# Substitutions in a nanobody designed against coral profilin

The target was profilin from Scleractinia.

Target sequence: MESEENWSEFVKEHLFVGTILDGVIVLTKRGDSIYSCGNLQDLTQKYYAQFLVIFTTTSEEQDSAACQKGFILQTANDDQEIKYIIYSKNFCSVYAMSRHNRSGIIVCSLPYGVLIATYSFPCTSVKAIEIVENTCEQLRR

Starting nanobody, numbered sequentially along the chain: QVQLVESGGALVQPGGSLRLSCAASGFTVSKNNMRWYRQAPGKEREWVAGMEYIPGIISYEDSVKGRFTISRDDARNTVYLQMNSLKPEDTAVYYCNVYVDGEYWGQGTQVTVSS

In silico complex, binder last:
């Protein structure tokens, strides 16, 4: 569709999927995919809810339980499910890393859903976060 | 002063069509992220469609894809939502939304799809 082509150009120009980031998926609050690319292009729908539920917590106990669960998913680059440990969570952004810190996930809330981005070594968490947060700031306006 | 005024809501039979308008003042629609939301009785307000500031990015909630079309008329500073093949579950108050120096909403326009 015309809207998917426009997302593709936007993601390429602002998120650098294929050069810096590994993949991106954008979900609505209902859990439907608006756009996906890279190692998240064919992400199975069973993994979507965890990225939405993380922003619905209302207490410190709920936040702690959600962070302890982390994220579990199998990307196109993986032979099995990988657990990502959440090390930072605030009102609008969640950062997680795989067990050996070789790959990471950034989840940002948007007015209409969430954006999920993946990255892996040699991309650092600092670089990936900078790119994703700057882009999501535009999308949140 | 930023203002959004929705219009075009009506009672229509299933399968019918409506075009909603969102007249904007105090900012330029082509330079801002313009979005349509809807709220059915007893439900939370939900996103329906968006036309993002980055030119040509248009997105739709899955349940309206292929039936609804967002567009704009820059000369009139107005955003539209063309709604075709309407279903009873499309019944809601429809709101347009923008973030300029803060978040703004119109008063909404009622769409009712009923036989």
């Amino acid at each position: 569709m015309e809207s998917e082509e426009n997302w593709s150009e936007f993601v390429k120009e602002h998120l650098f999927v294929g050069t810096i980031l590994d993949g991106v998926i954008v979900l609505t609050k209902r859990g439907d995919s608006i756009y996906s690319c890279g190692n998240l292009q064919d992400l199975t729908q069973k993994y979507y809810a965890q990225f939405l539920v993380i922003f619905t917590t209302t207490s410190e106990e709920q936040d702690s339980a959600a962070c302890q669960k982390g994220f579990i998913l199998q990307t196109a680059n993986d032979d099995q499910e990988i657990k990502y440990i959440i090390y930072s969570k605030n009102f609008c952004s969640v950062y997680a890393m795989s067990r050996h810190n070789r790959s990471g996930i950034i989840v940002c809330s948007l007015p209409y859903g969430v954006l999920i981005a993946t990255y892996s070594f040699p991309c650092t968490s600092v670089k990936a976060i900078e790119i994703v947060e700057n882009t999501c700031e535009q999308l949140r306006r | 002063q930023v203002q959004l005024v929705e219009s075009g809501g009506a009672l229509v039979q299933p399968g019918g069509s409506l075009r909603l308008s969102c007249a904007a003042s105090g900012f330029t629609v082509s330079k801002n992220n313009m979005r349509w939301y809807r709220q059915a009785p007893g439900k939370e307000r939900e996103w329906v469609a968006g036309m993002e500031y980055i030119p040509g990015i248009i997105s739709y909630e899955d349940s309206v894809k292929g039936r609804f079309t967002i567009s704009r008329d820059d000369a009139r500073n107005t955003v539209y939502l063309q709604m075709n093949s309407l279903k009873p579950e499309d019944t809601a108050v429809y709101y347009c939304n923008v973030y300029v120096d803060g978040e703004y909403w119109g008063q909404g326009t009622q769409v009712t799809v009923s036989s």

All structures here were computed rather than measured, so every effect on binding should be read as a prediction.

## Step 1: P55V

The substitution P55V, in the binder's CDR2 loop, was predicted to weaken binding. Valine kept the site hydrophobic but removed the ring with which proline restrains the backbone. Neither the starting design nor the variant could be placed reliably on profilin, so no contact explained the loss. The starting design remained the running best.

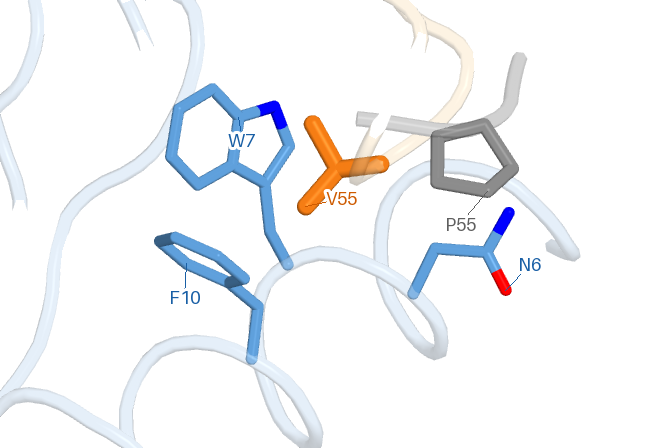
P55V near target Asn6, Trp7 and Phe10, with the old binder laid onto the new pose, the old side chain gray, the new one orange and target residues blue. Here and below, any dashes link polar atoms that lie close in one sampled model; a bond that most other predictions lack is treated as absent in the text.

## Step 2: Y99E

With Y99E in CDR3, the nanobody was predicted to bind more weakly than the running best. A broad aromatic side chain gave way to a flexible, negatively charged one that is costly to bury. The binding orientation was uncertain with either residue, and Tyr99 was retained.

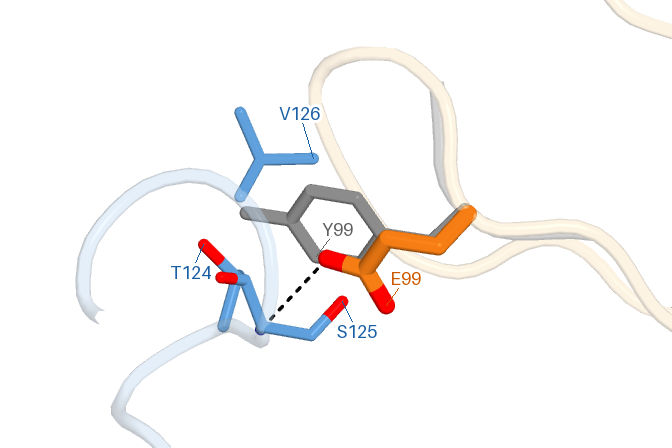
Y99E with target Thr124, Ser125 and Val126, the old binder overlaid on the new pose.

## Step 3: I57T, I58P and D101G

Together, I57T and I58P in CDR2 and D101G in CDR3 were predicted to weaken binding. The set removed hydrophobic bulk and a negative charge, while proline restricted one loop and glycine loosened the other. No dependable model of the complex emerged, and the loss could not be assigned to any one substitution. The set was dropped.

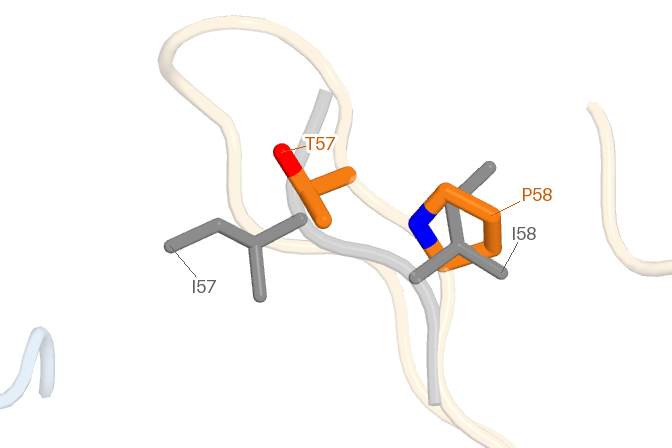
I57T and I58P, with the old binder overlaid on the new pose and no target residue near enough to draw.

## Step 4: N33D, E52Y and I57L

A variant combining N33D in CDR1 with E52Y and I57L in CDR2 was predicted to bind more weakly. It gained an acid in one loop, traded an acid for an aromatic ring in the other, and shifted the branch point of side chain 57. Its placement on the target stayed unresolved, as did the share of each change, and none was kept.

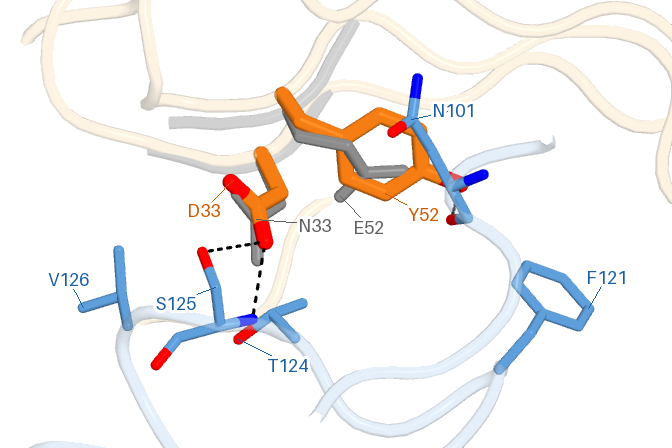
N33D and E52Y with target Asn101, Phe121, Thr124, Ser125 and Val126, the old binder overlaid on the new pose.

## Step 5: R35L

Weaker binding was predicted for R35L, at the end of CDR1. Leucine offered a hydrophobic surface but lacked arginine's reach, charge and hydrogen-bond donors. Without a trustworthy complex, it was unclear which property mattered. Arg35 stayed.

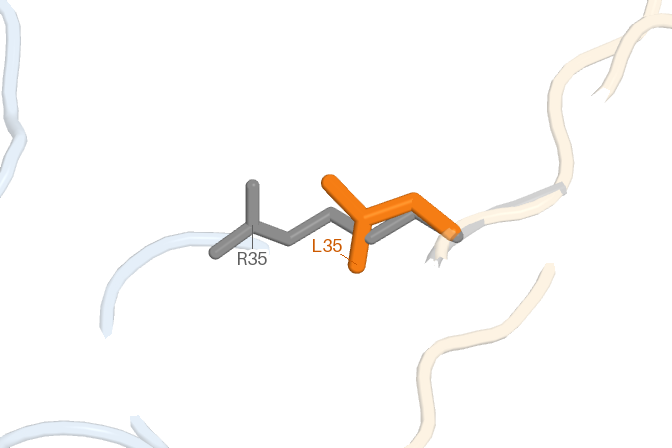
R35L, with the old binder overlaid on the new pose and no target residue within drawing range.

## Step 6: I57N

The CDR2 substitution I57N was predicted to weaken binding and was discarded. It replaced a hydrophobic, beta-branched side chain with a smaller polar amide. The nanobody still had no well-defined position on profilin, so contacts offered no explanation.

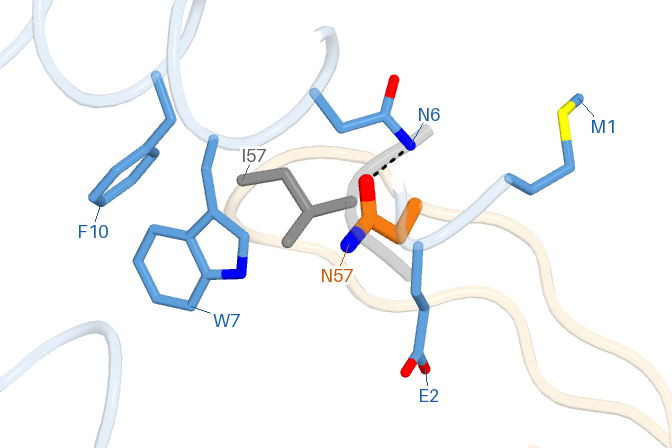
I57N with target Met1, Glu2, Asn6, Trp7 and Phe10.

## Step 7: E52F

Carrying E52F in CDR2, the nanobody was predicted to bind more weakly. Phenylalanine removed a negative charge and supplied a large nonpolar ring, but the models established no partner for either side chain. The running best kept Glu52.

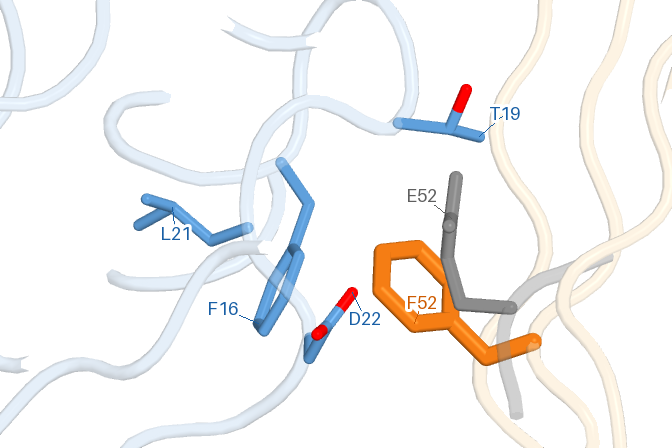
E52F with target Phe16, Thr19, Leu21 and Asp22, the old binder overlaid on the new pose.

## Step 8: I58K

For I58K, in CDR2, the prediction was weaker binding. A compact hydrophobic residue became a long, positively charged one. Because the docking remained doubtful, an effect on the loop could not be distinguished from one at the interface. Ile58 was retained.

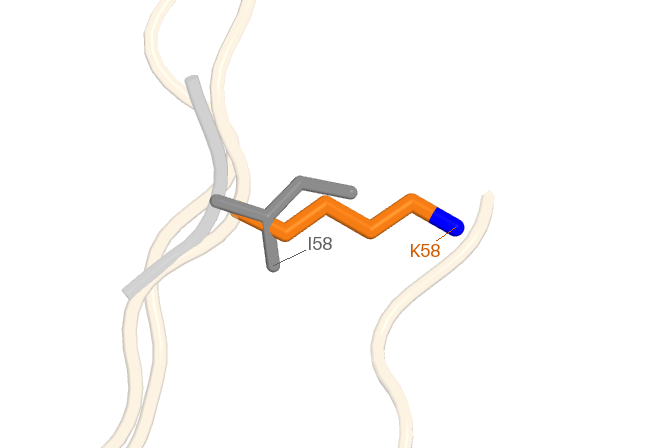
I58K, with the old binder overlaid on the new pose and no target residue close enough to show.

## Step 9: R35N

R35N in CDR1 was predicted to weaken binding, leaving the starting design as the running best. Unlike leucine, asparagine could still donate hydrogen bonds. The losses with both suggested that arginine's length or charge mattered, although none of these designs gave reliable contacts to confirm it.

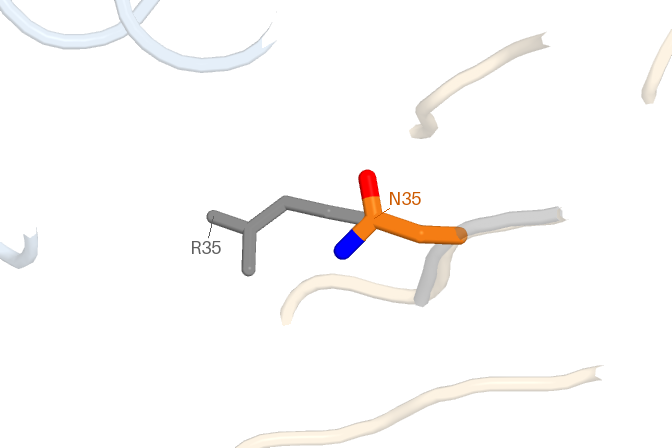
R35N, with the old binder overlaid on the new pose and no target residue near enough to appear.

## Step 10: G56R

With G56R in CDR2, the nanobody was predicted to bind far more tightly, and this variant became the running best. Where the Gly56 design had lacked a settled orientation, binder Arg56 now formed a backbone hydrogen bond to Asn6, in a helix near the target's N-terminus.

No salt bridge from the new side chain appeared at this stage. Since glycine permits many backbone conformations, one plausible inference was that replacing it steadied the loop in a shape suited to the helix.

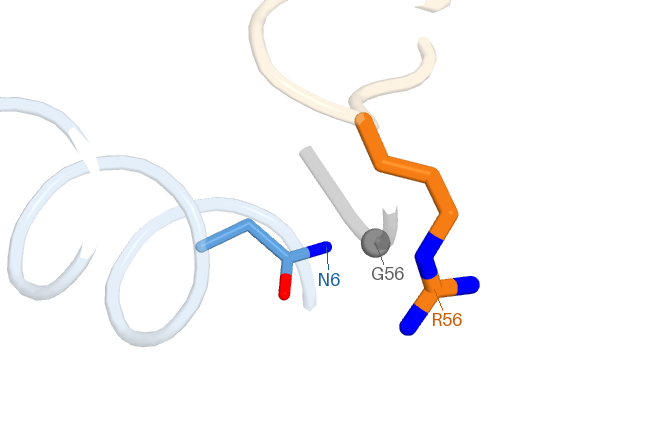
G56R with target Asn6.

## Step 11: I57V

The neighboring substitution I57V was predicted to strengthen binding and was carried forward alongside Arg56. Binder Ile57 had rested against target Ser3, Trp7 and Tyr112, whereas valine, shorter by one carbon, touched only Ser3.

The lost contacts did not themselves explain the gain. Isoleucine may have crowded the target's aromatic residues, with valine easing the fit while preserving beta branching.

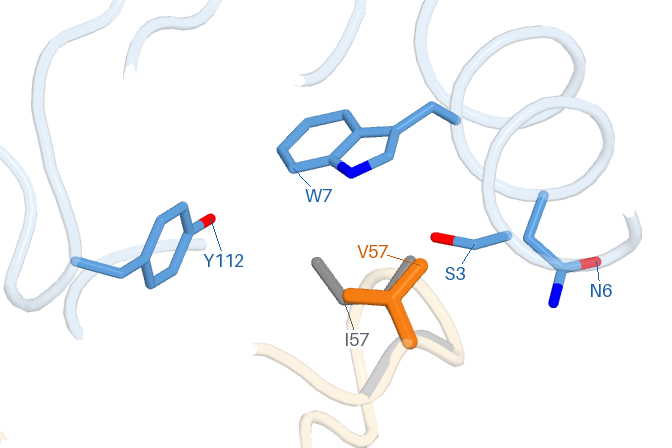
I57V with target Ser3, Asn6, Trp7 and Tyr112.

## Step 12: N32R, P55V and V57T

The combination of N32R in CDR1 with P55V and V57T in CDR2 was predicted to strengthen binding, and all three entered the running best. Binder position 32 made no persistent target contact before or after. Val55 kept proline's contacts with target Trp7 and Phe10 but lost the one with Leu139. Thr57 lay against target Ser3 as valine had, bringing a hydroxyl to that polar neighborhood.

The new interactions came from binder Arg56, which now lay against target Asn6, formed a further hydrogen bond to it, and made a salt bridge with target Glu9. The loop may have shifted to let the arginine engage the helix, but no single substitution could be credited. P55V alone had been unfavorable in step 1, so either its effect depended on its surroundings or the other changes outweighed it.

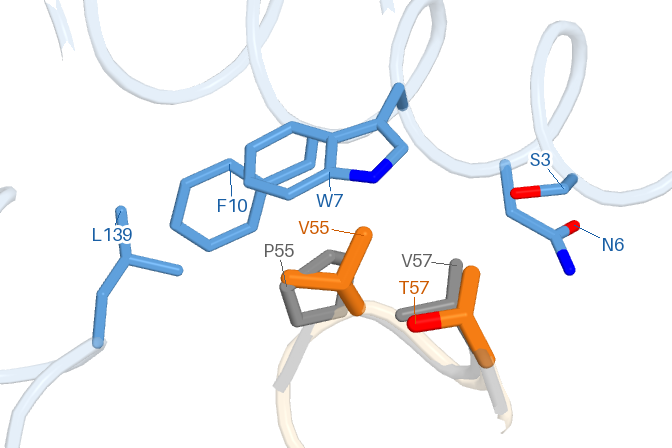
P55V and V57T with target Ser3, Asn6, Trp7, Phe10 and Leu139.

## Step 13: E52D

E52D in CDR2 was predicted to weaken binding greatly and was not adopted. Binder Glu52 had leaned on target Tyr112, but with aspartate the complex could no longer be modeled with confidence.

The charge was unchanged, which pointed to glutamate's extra methylene group as a source of reach or packing surface. Size alone seemed insufficient, since phenylalanine had also fared worse here, as had tyrosine within a combination, though both were tried in the starting design.

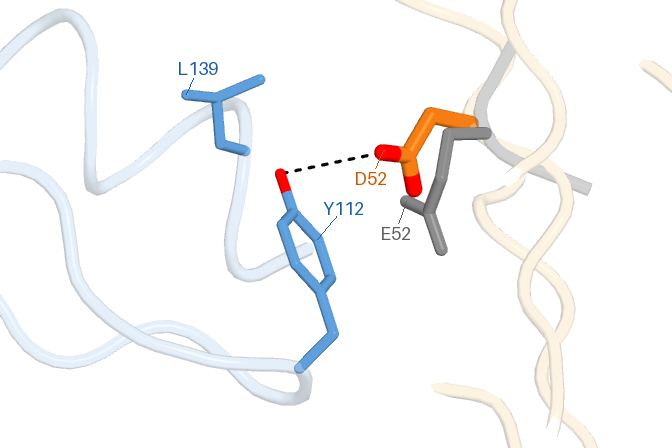
E52D with target Tyr112 and Leu139.

## Step 14: T57I

When T57I restored the original CDR2 residue, the nanobody was predicted to bind far more weakly. Isoleucine touched target Serine 3 just as threonine had. Binder Ile54 even gained a contact with target Leu139, and binder Val55 a backbone hydrogen bond to target Asn6, so the contacts did not account for the loss.

Read with step 11, the result suggested that isoleucine was too bulky here. Smallness was no guarantee, however: asparagine in step 6 and the threonine-containing set in step 3 had both been unfavorable. A compact, beta-branched residue appeared to suit the site once Arg56 was present, and Thr57 stayed.

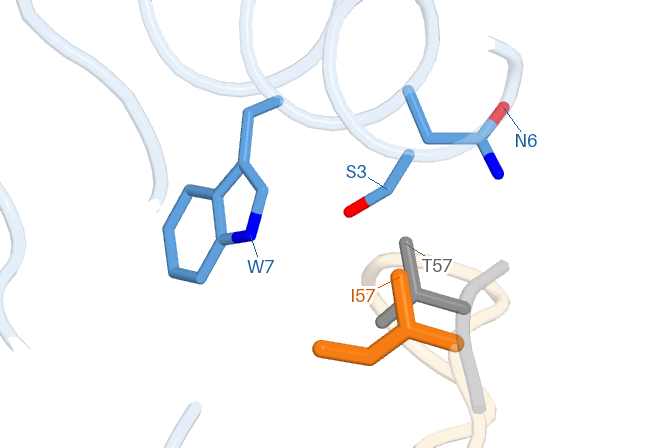
T57I with target Ser3, Asn6 and Trp7.

## Step 15: Y99I

Much weaker binding was predicted for Y99I in CDR3, and the running best was unchanged. Both side chains contacted target Arg141, but the variant lost a hydrogen bond elsewhere, between binder Arg56 and target Asn6.

A flat aromatic ring can offer arginine a broad face and cation–π attraction, which isoleucine cannot. A preference for such a ring would also fit the loss with glutamate in step 2, although the disturbance at CDR2 may have contributed here.

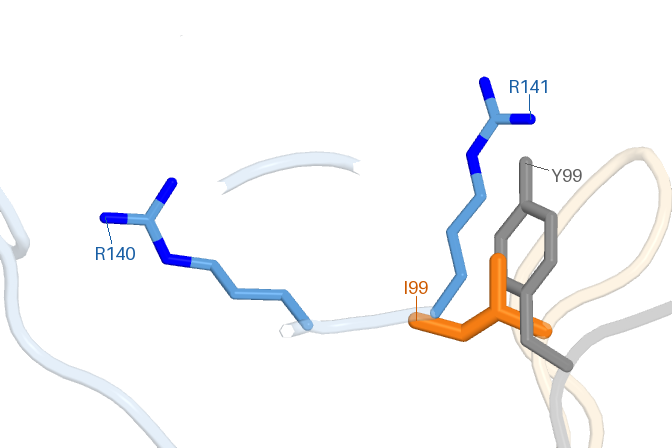
Y99I with target Arg140 and Arg141.

## What the predictions favored

The best design overall came from step 12. It differed from the start by N32R, P55V, G56R and I57T, had a confidently modeled interface, and was predicted to bind far more tightly.

Final sequence: QVQLVESGGALVQPGGSLRLSCAASGFTVSKRNMRWYRQAPGKEREWVAGMEYIVRTISYEDSVKGRFTISRDDARNTVYLQMNSLKPEDTAVYYCNVYVDGEYWGQGTQVTVSS

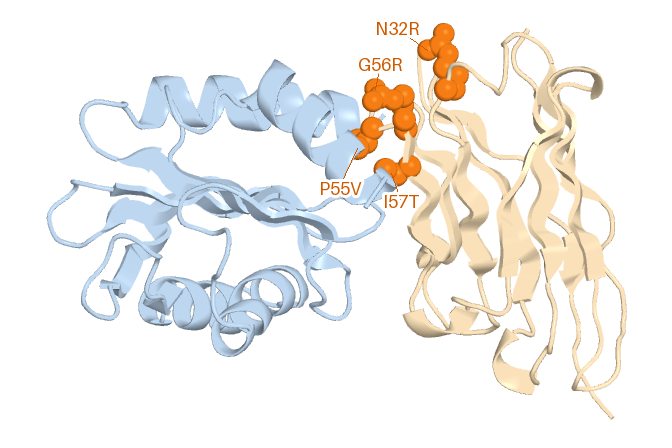
The whole final complex, with the target pale blue, the binder pale orange and the side chains that differ from the start as orange spheres.

Along the target's N-terminal helix, the predictions favored a CDR2 that combined hydrophobic and polar contacts. Nonpolar Ile54 and Val55 covered target Phe10, with Val55 also meeting Trp7. Arginine at binder position 56 engaged target Asn6 and Glu9, and a small beta-branched residue at 57, threonine or valine, sat beside target Ser3.

At the target's C-terminus, the favored design supplied hydrogen-bond donors and an aromatic ring. The long side chain of binder Arg35 bonded to the backbone of target Leu139, Arg140 and Arg141 and touched Pro111. Binder Asn33 also bonded to the backbone of Arg141, and binder Tyr99 lay against that residue.

Nearby, the target's Pro111 and Tyr112 supported the nanobody's framework Trp47, and Tyr112 also met binder Glu52. Framework Glu61 formed a salt bridge with target Arg30, while binder Asp62 touched Arg30 but sat near the like charge of target Asp32. These framework positions were never varied, so their preferences remained untested.

The predictions disfavored shortening Arg35, exchanging Glu52 for aspartate or phenylalanine, removing the ring at 99, leaving glycine at 56, and placing isoleucine or asparagine at 57 or lysine at 58. The evidence was less secure for changes tried only before the complex had a defined orientation. Within the defined interface, the predictions favored side chains of closely matched length and shape, even over alternatives that made more contacts.